Researcher: The target is an ArsR family transcriptional regulator from a Desulfurococcaceae archaeon. The site is a mostly helical surface together with the C-terminal tail, and the binder is a nanobody.

Target sequence: MSTSKSEDSNVMSIVSKLIRVLQDSVKVEVIMTLVNEDMASFRLLSRRLRVNHKKLKSNLKPLLSCGIIEEVQIKVADGRVYRAYRLRDEAKRVLQKLLEEPAP

Starting nanobody: QVQLVESGGALVQPGGSLRLSCAASGFTITNGYLRWYRQAPGKEREWVAGMLSALGVTSYEDSVKGRFTISRDDARNTVYLQMNSLKPEDTAVYYCNVLRRNEYWGQGTQVTVSS

Backbone model:
Amino acid sequence: MSTSKSEDSNVMSIVSKLIRVLQDSVKVEVIMTLVNEDMASFRLLSRRLRVNHKKLKSNLKPLLSCGIIEEVQIKVADGRVYRAYRLRDEAKRVLQKLLEEPAP
Amino acid sequence: QVQLVESGGALVQPGGSLRLSCAASGFTITNGYLRWYRQAPGKEREWVAGMLSALGVTSYEDSVKGRFTISRDDARNTVYLQMNSLKPEDTAVYYCNVLRRNEYWGQGTQVTVSS
């Protein structure tokens, strides 16, 4: 049954991306903020990480491009739209396992 | 059930070195995302260094890169922050933090860099 091998390959791809991005100070804190939040707005991330909008935007772009996070747009009852970010489901599951499993 | 106890904070001269310790109980430090934060008087608490235990990946805030090193001793279940080339602007209360499902904090230890 090839499903198990396909899942292992996908997990290893996500792990490889995480190793690369978690070495960066801004990107790691974006990811760790999102692991516990359902989603976080651009403004919340900027305030919590104490980074200006230019620096945050430049760090979010690679995370979006590699598929670790996704941007969602939230439309509230009065018609306003704001940008929010979350971990994609597979990346979140992999990261949560890494946080709970002991190192080999 | 998780408990984090920091120690090692002291008064040191500029250029000096200091090692902070964070003894953990309620989990092993071989998992989780291990962090050090600091809070200077009148300022917001800021992230300093982190380690994702499962992968051994570390990262540092720009102002401490090359001077500070996060590490762990699995046998003692303890996280360390080795601080070299200390500057007056490193003066702060330093906090140990662990992120798993929940976030846990130590009580903090005072580091003062002054001539």

How do they meet?

Modeller: Every structure and outcome here is computed, and none comes from an experiment. Numbering is sequential along each chain, with no antibody scheme. CDR1 follows the target's tail and reaches its helical residues V28, E29 and M32. CDR2 covers target I19, L22, L98 and L99, while CDR3 meets target M32 and E100.

Researcher: What does G32E+Y33M do in CDR1?

Modeller: This mutant ranks far worse than the start, which remains the current lead. Binder G32 had a backbone hydrogen bond to target L99, while Y33 lay against target V28 and M32 and hydrogen-bonded to E29. No reliable arrangement is predicted afterwards, and the two effects cannot be separated.

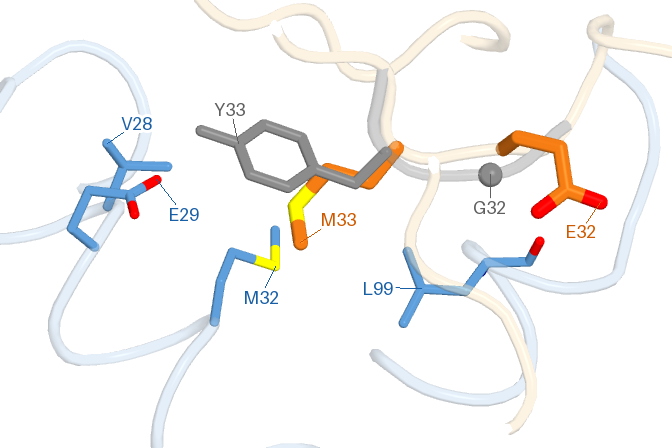
G32E+Y33M is overlaid on the earlier pose near target V28, E29, M32 and L99, with old side chains gray, new ones orange and target residues blue. Only one of the repeated predictions is pictured each time, with dashes for its possible hydrogen bonds; some don't hold up in repeat predictions, and the text doesn't count them.

Researcher: And N31K+L99R?

Modeller: It underperforms badly in silico. Binder position 31 only grazes the target either way. In CDR3, R99 keeps the contact with target M32 and bonds to its backbone, but binder W47 and L52 lose packing elsewhere. A charge may suit this greasy patch poorly, though neither change is isolated.

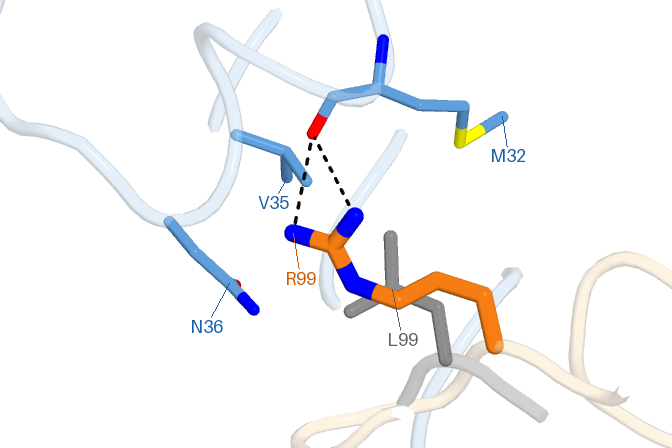
Binder L99R is shown beside target M32, V35 and N36.

Researcher: What about A54R+L99F?

Modeller: The pair is predicted to improve binding and becomes the current lead. In CDR2, R54 retains alanine's contact with target L98 and adds a salt bridge to E101. Binder F99 trades target M32 for V35, N36 and L99. Both the charge pairing and the broader ring plausibly help.

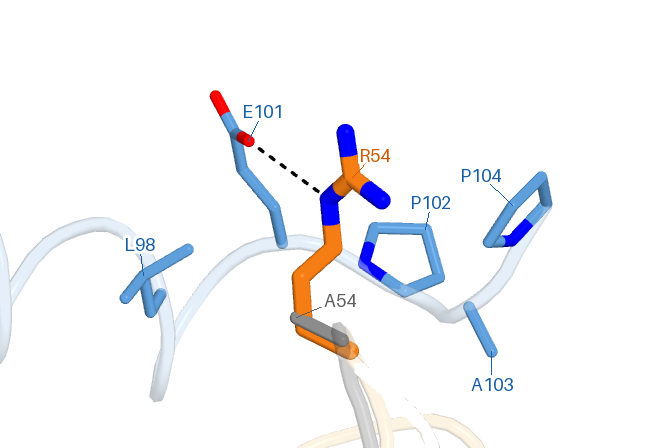
A54R is shown with target L98 and the tail from E101 to P104.

Researcher: How does R35G+S59G compare?

Modeller: It ranks far worse, so both changes are dropped. Binder R35 formed a salt bridge with target E29, and S59 touched target Q23 and bonded to the backbone of L22. Glycine offers no side chain for either job and may loosen the nanobody, whose placement becomes uncertain.

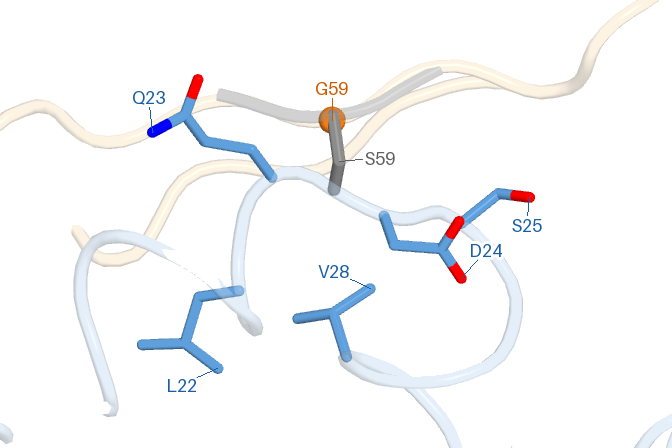
S59G is overlaid on the earlier pose beside target L22 to S25 and V28.

Researcher: What happens with Y33F+V57L?

Modeller: The modelled interaction gets much weaker, with no dependable pose. Phenylalanine lacks the hydroxyl that bonded to target E29, and leucine may fit awkwardly where binder V57 nestled against target I19, L22 and Q23. Either could be responsible.

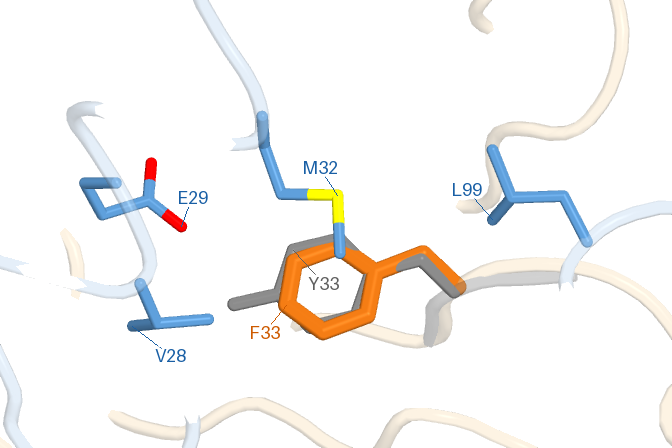
Y33F is superimposed on the earlier pose near target V28, E29, M32 and L99.

Researcher: And L52M+R100A?

Modeller: This mutant underperforms in silico. In CDR2, methionine keeps target L99 and exchanges L98 for L22 and M32. In CDR3, alanine gives up the salt bridge to target E100. Binder T30 and R54 also lose their bonds to target A103 and E101, so a looser tail may outweigh the new packing.

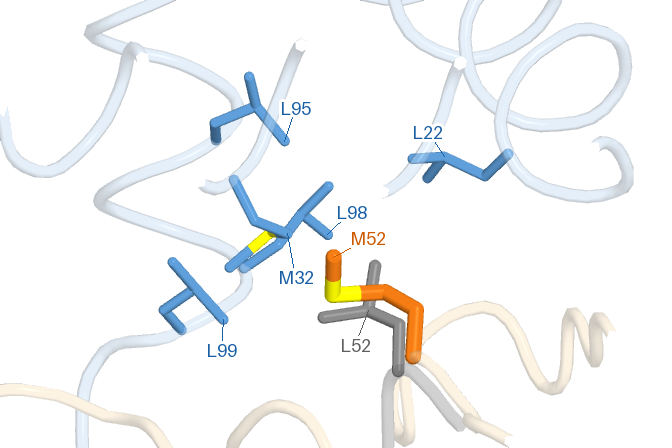
L52M is shown among target L22, M32, L95, L98 and L99.

Researcher: Where does Y33L+R100G land?

Modeller: It ranks far worse than the current lead. Leucine cannot reproduce tyrosine's hydrogen bond to target E29 or its flat face against V28 and M32, and glycine removes the charge paired with target E100. The resulting complex is too uncertain to describe.

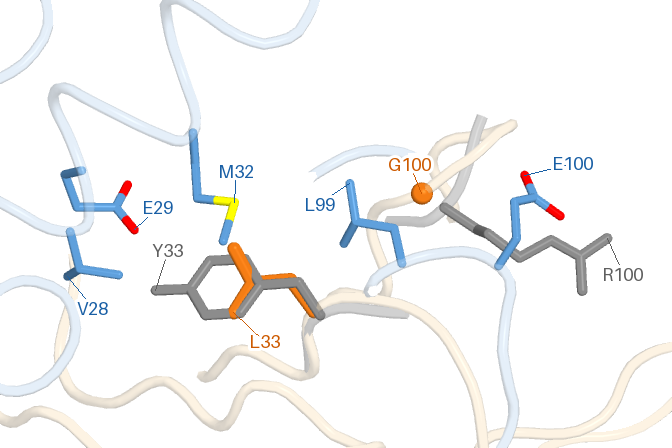
Y33L+R100G is overlaid on the earlier pose near target V28, E29, M32, L99 and E100.

Researcher: What about R101S alone?

Modeller: It ranks about the same and is not carried forward. In the current lead, this CDR3 arginine forms a salt bridge with target E100, which serine hardly reaches. That bridge seems dispensable, perhaps because binder R100 can pair with the same glutamate.

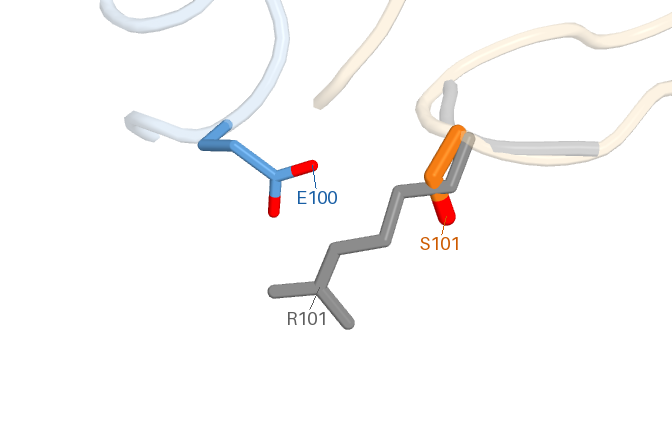
R101S is shown next to target E100.

Researcher: How does S59Y+F99L fare?

Modeller: It is predicted to impair binding. Binder Y59 keeps the bond to target L22's backbone and spreads along L22 to S25 and V28, while the restored leucine still covers phenylalanine's partners. However, framework E44 loses a salt bridge to target R50, and binder W47 and L52 lose packing. The bulky tyrosine may shift the interface.

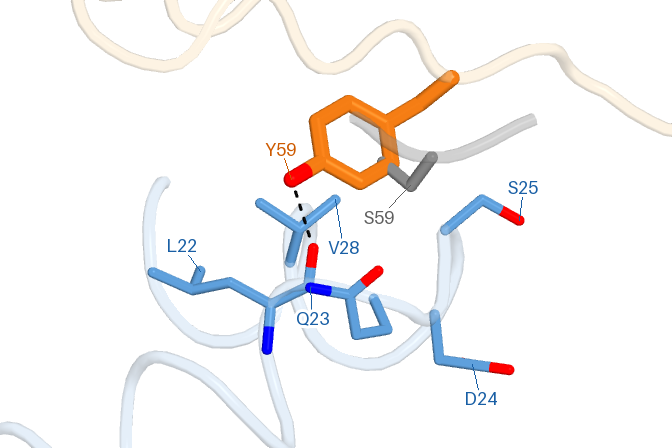
S59Y is shown against target L22 to S25 and V28.

Researcher: And L55I+R100I?

Modeller: The modelled interaction becomes far weaker. Binder position 55 touches target L98 either way, while I100 rests on target E101 and cannot form the salt bridge to E100. Binder T30 and G32 lose their backbone bonds to target A103 and L99, suggesting that CDR1 slips out of alignment.

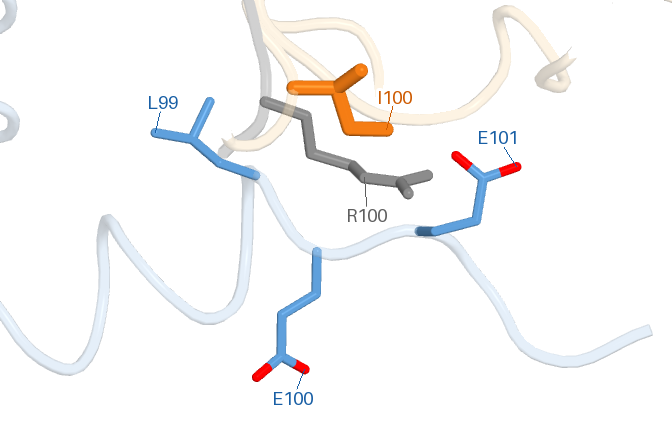
R100I is shown with target L99, E100 and E101.

Researcher: What does L52V do?

Modeller: It outperforms the current lead in silico and replaces it. Leucine lay against target L98 and L99, whereas valine only brushes L22 and M32. Meanwhile binder L55 gains target I19, and F99 gains target M32. The smaller side chain probably lets its neighbours settle closer.

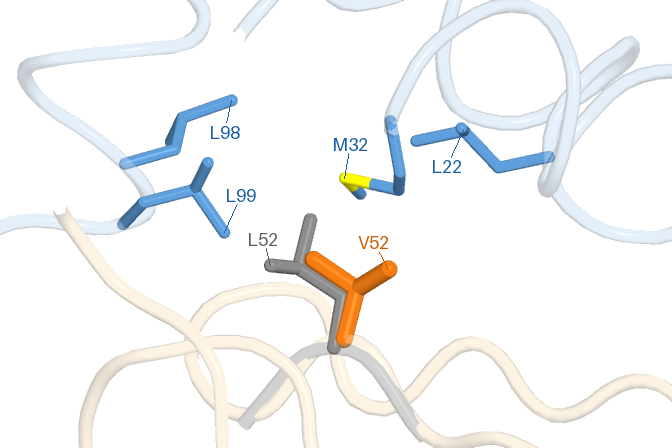
L52V is shown among target L22, M32, L98 and L99.

Researcher: What about G32D+R54Y?

Modeller: That mutant ranks far worse. Binder D32 loses glycine's backbone bond to target L99 and finds no lasting partner, while Y54 keeps the contact with target L98. Adding a negative charge and removing a positive one probably both sit poorly beside the acidic tail.

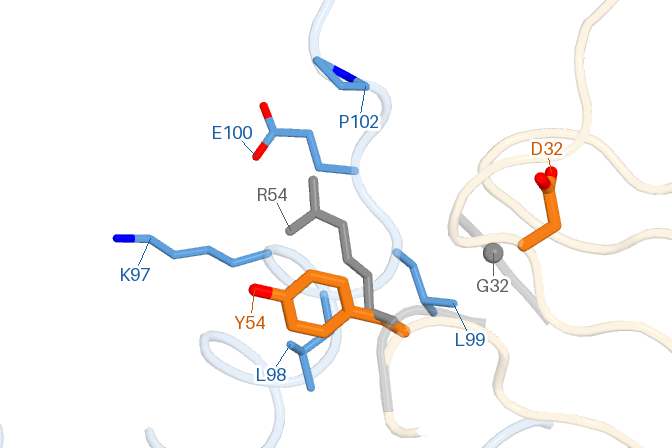
G32D+R54Y is shown near target K97 to E100 and P102.

Researcher: And N31R+R100V?

Modeller: The modelled interaction gets stronger, making this the current lead. Binder N31 had come to rest along target E100 to P102; arginine keeps P102 and hydrogen-bonds to the backbone of E100. Binder V100 touches target E100 but gives up target L99 and a salt bridge, by now with E101. The new bond may compensate, though the credit cannot be divided.

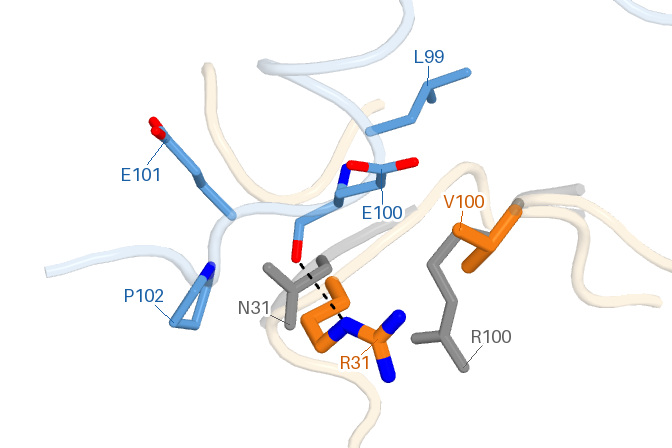
N31R+R100V is shown along target L99 to P102.

Researcher: How does G32A compare?

Modeller: It underperforms in silico. The backbone bond to target L99 disappears, binder T30 lets go of target P102 and A103, and R54 loses packing against target E101. Even a methyl group seems to disturb the close approach that glycine allows.

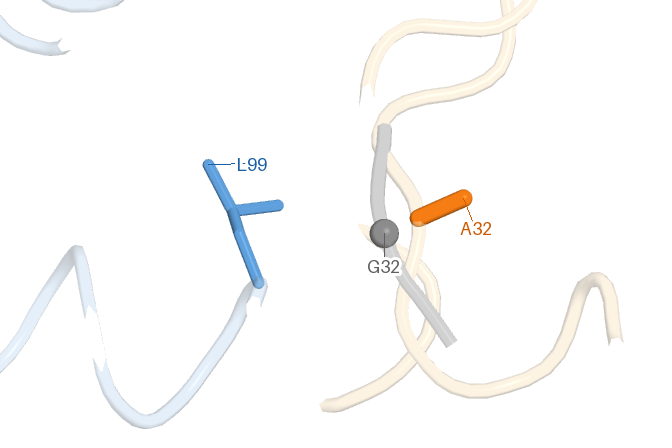
G32A is shown beside target L99.

Researcher: What happens with Y33R+R54Q?

Modeller: It is predicted to impair binding severely, leaving no trustworthy pose. Arginine puts a flexible, charged chain where the ring met target V28 and M32, and neutral glutamine cannot keep the salt bridge to target E101. Both losses could matter.

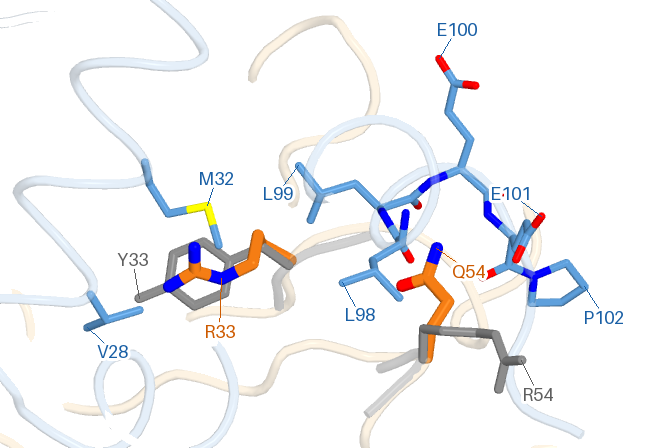
Y33R+R54Q is overlaid on the earlier pose near target V28, M32 and L98 to P102.

Researcher: And R35H+R54K?

Modeller: This one ranks far worse. The two arginines paired with target E29 and E101, respectively. Histidine is shorter and mostly neutral, while lysine keeps the charge with less reach. I suspect the histidine more, but no clear complex emerges to confirm that.

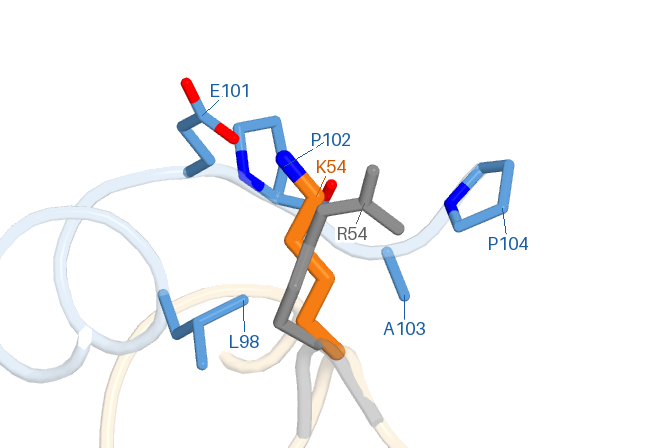
R54K is superimposed on the earlier pose beside target L98 and E101 to P104.

Researcher: What does V52Y do?

Modeller: It underperforms by a wide margin in silico. Valine only skimmed target L22 and M32, and with tyrosine the nanobody has no settled placement. Since valine also ranks better than leucine, limited space is the likely reason.

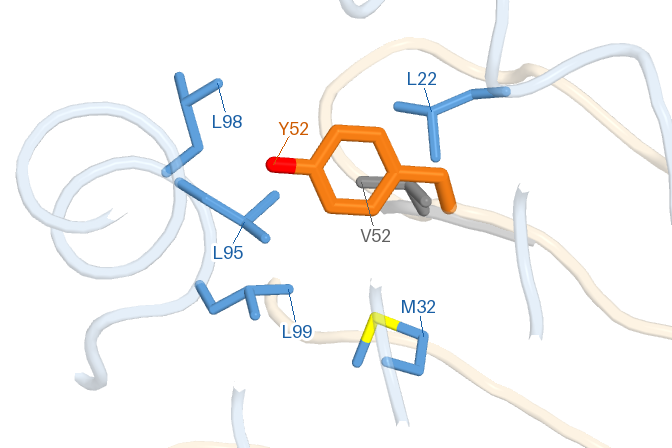
V52Y is shown among target L22, M32, L95, L98 and L99.

Researcher: Which design is best overall?

Modeller: The one carrying N31R+L52V+A54R+L99F+R100V. It ranks far better than the start, and its interface is predicted with confidence.

Final sequence: QVQLVESGGALVQPGGSLRLSCAASGFTITRGYLRWYRQAPGKEREWVAGMVSRLGVTSYEDSVKGRFTISRDDARNTVYLQMNSLKPEDTAVYYCNVFVRNEYWGQGTQVTVSS

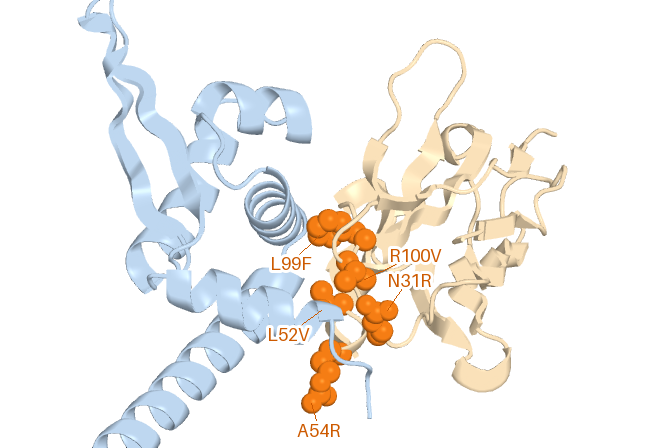
The whole final complex has the target in pale blue, the binder in pale orange and side chains that differ from the start as orange spheres.

Researcher: What does this target want from a binder?

Modeller: The predictions favor a CDR1 that lies close along the target's C-terminal end, with backbone bonds from binder T30 and a glycine at 32. They favor binder Y33, R35 and framework W47 around target E29, supplying aromatic packing, hydrogen bonds and positive charge. Every mutant replacing Y33 or R35 ranks far worse, although each carries a second change.

On the target's hydrophobic surface, they favor a compact valine at binder 52, aliphatic L55 and V57, and phenylalanine at 99. Near the acidic tail, they favor arginines at binder 31 and 54, though these and F99 are supported only by paired changes. Binder 101 can do without its charge, and 100 accepts valine alongside R31. The predictions argue against any side chain at binder 32, bulk at 52, and changes that pull CDR1 away from the target's backbone.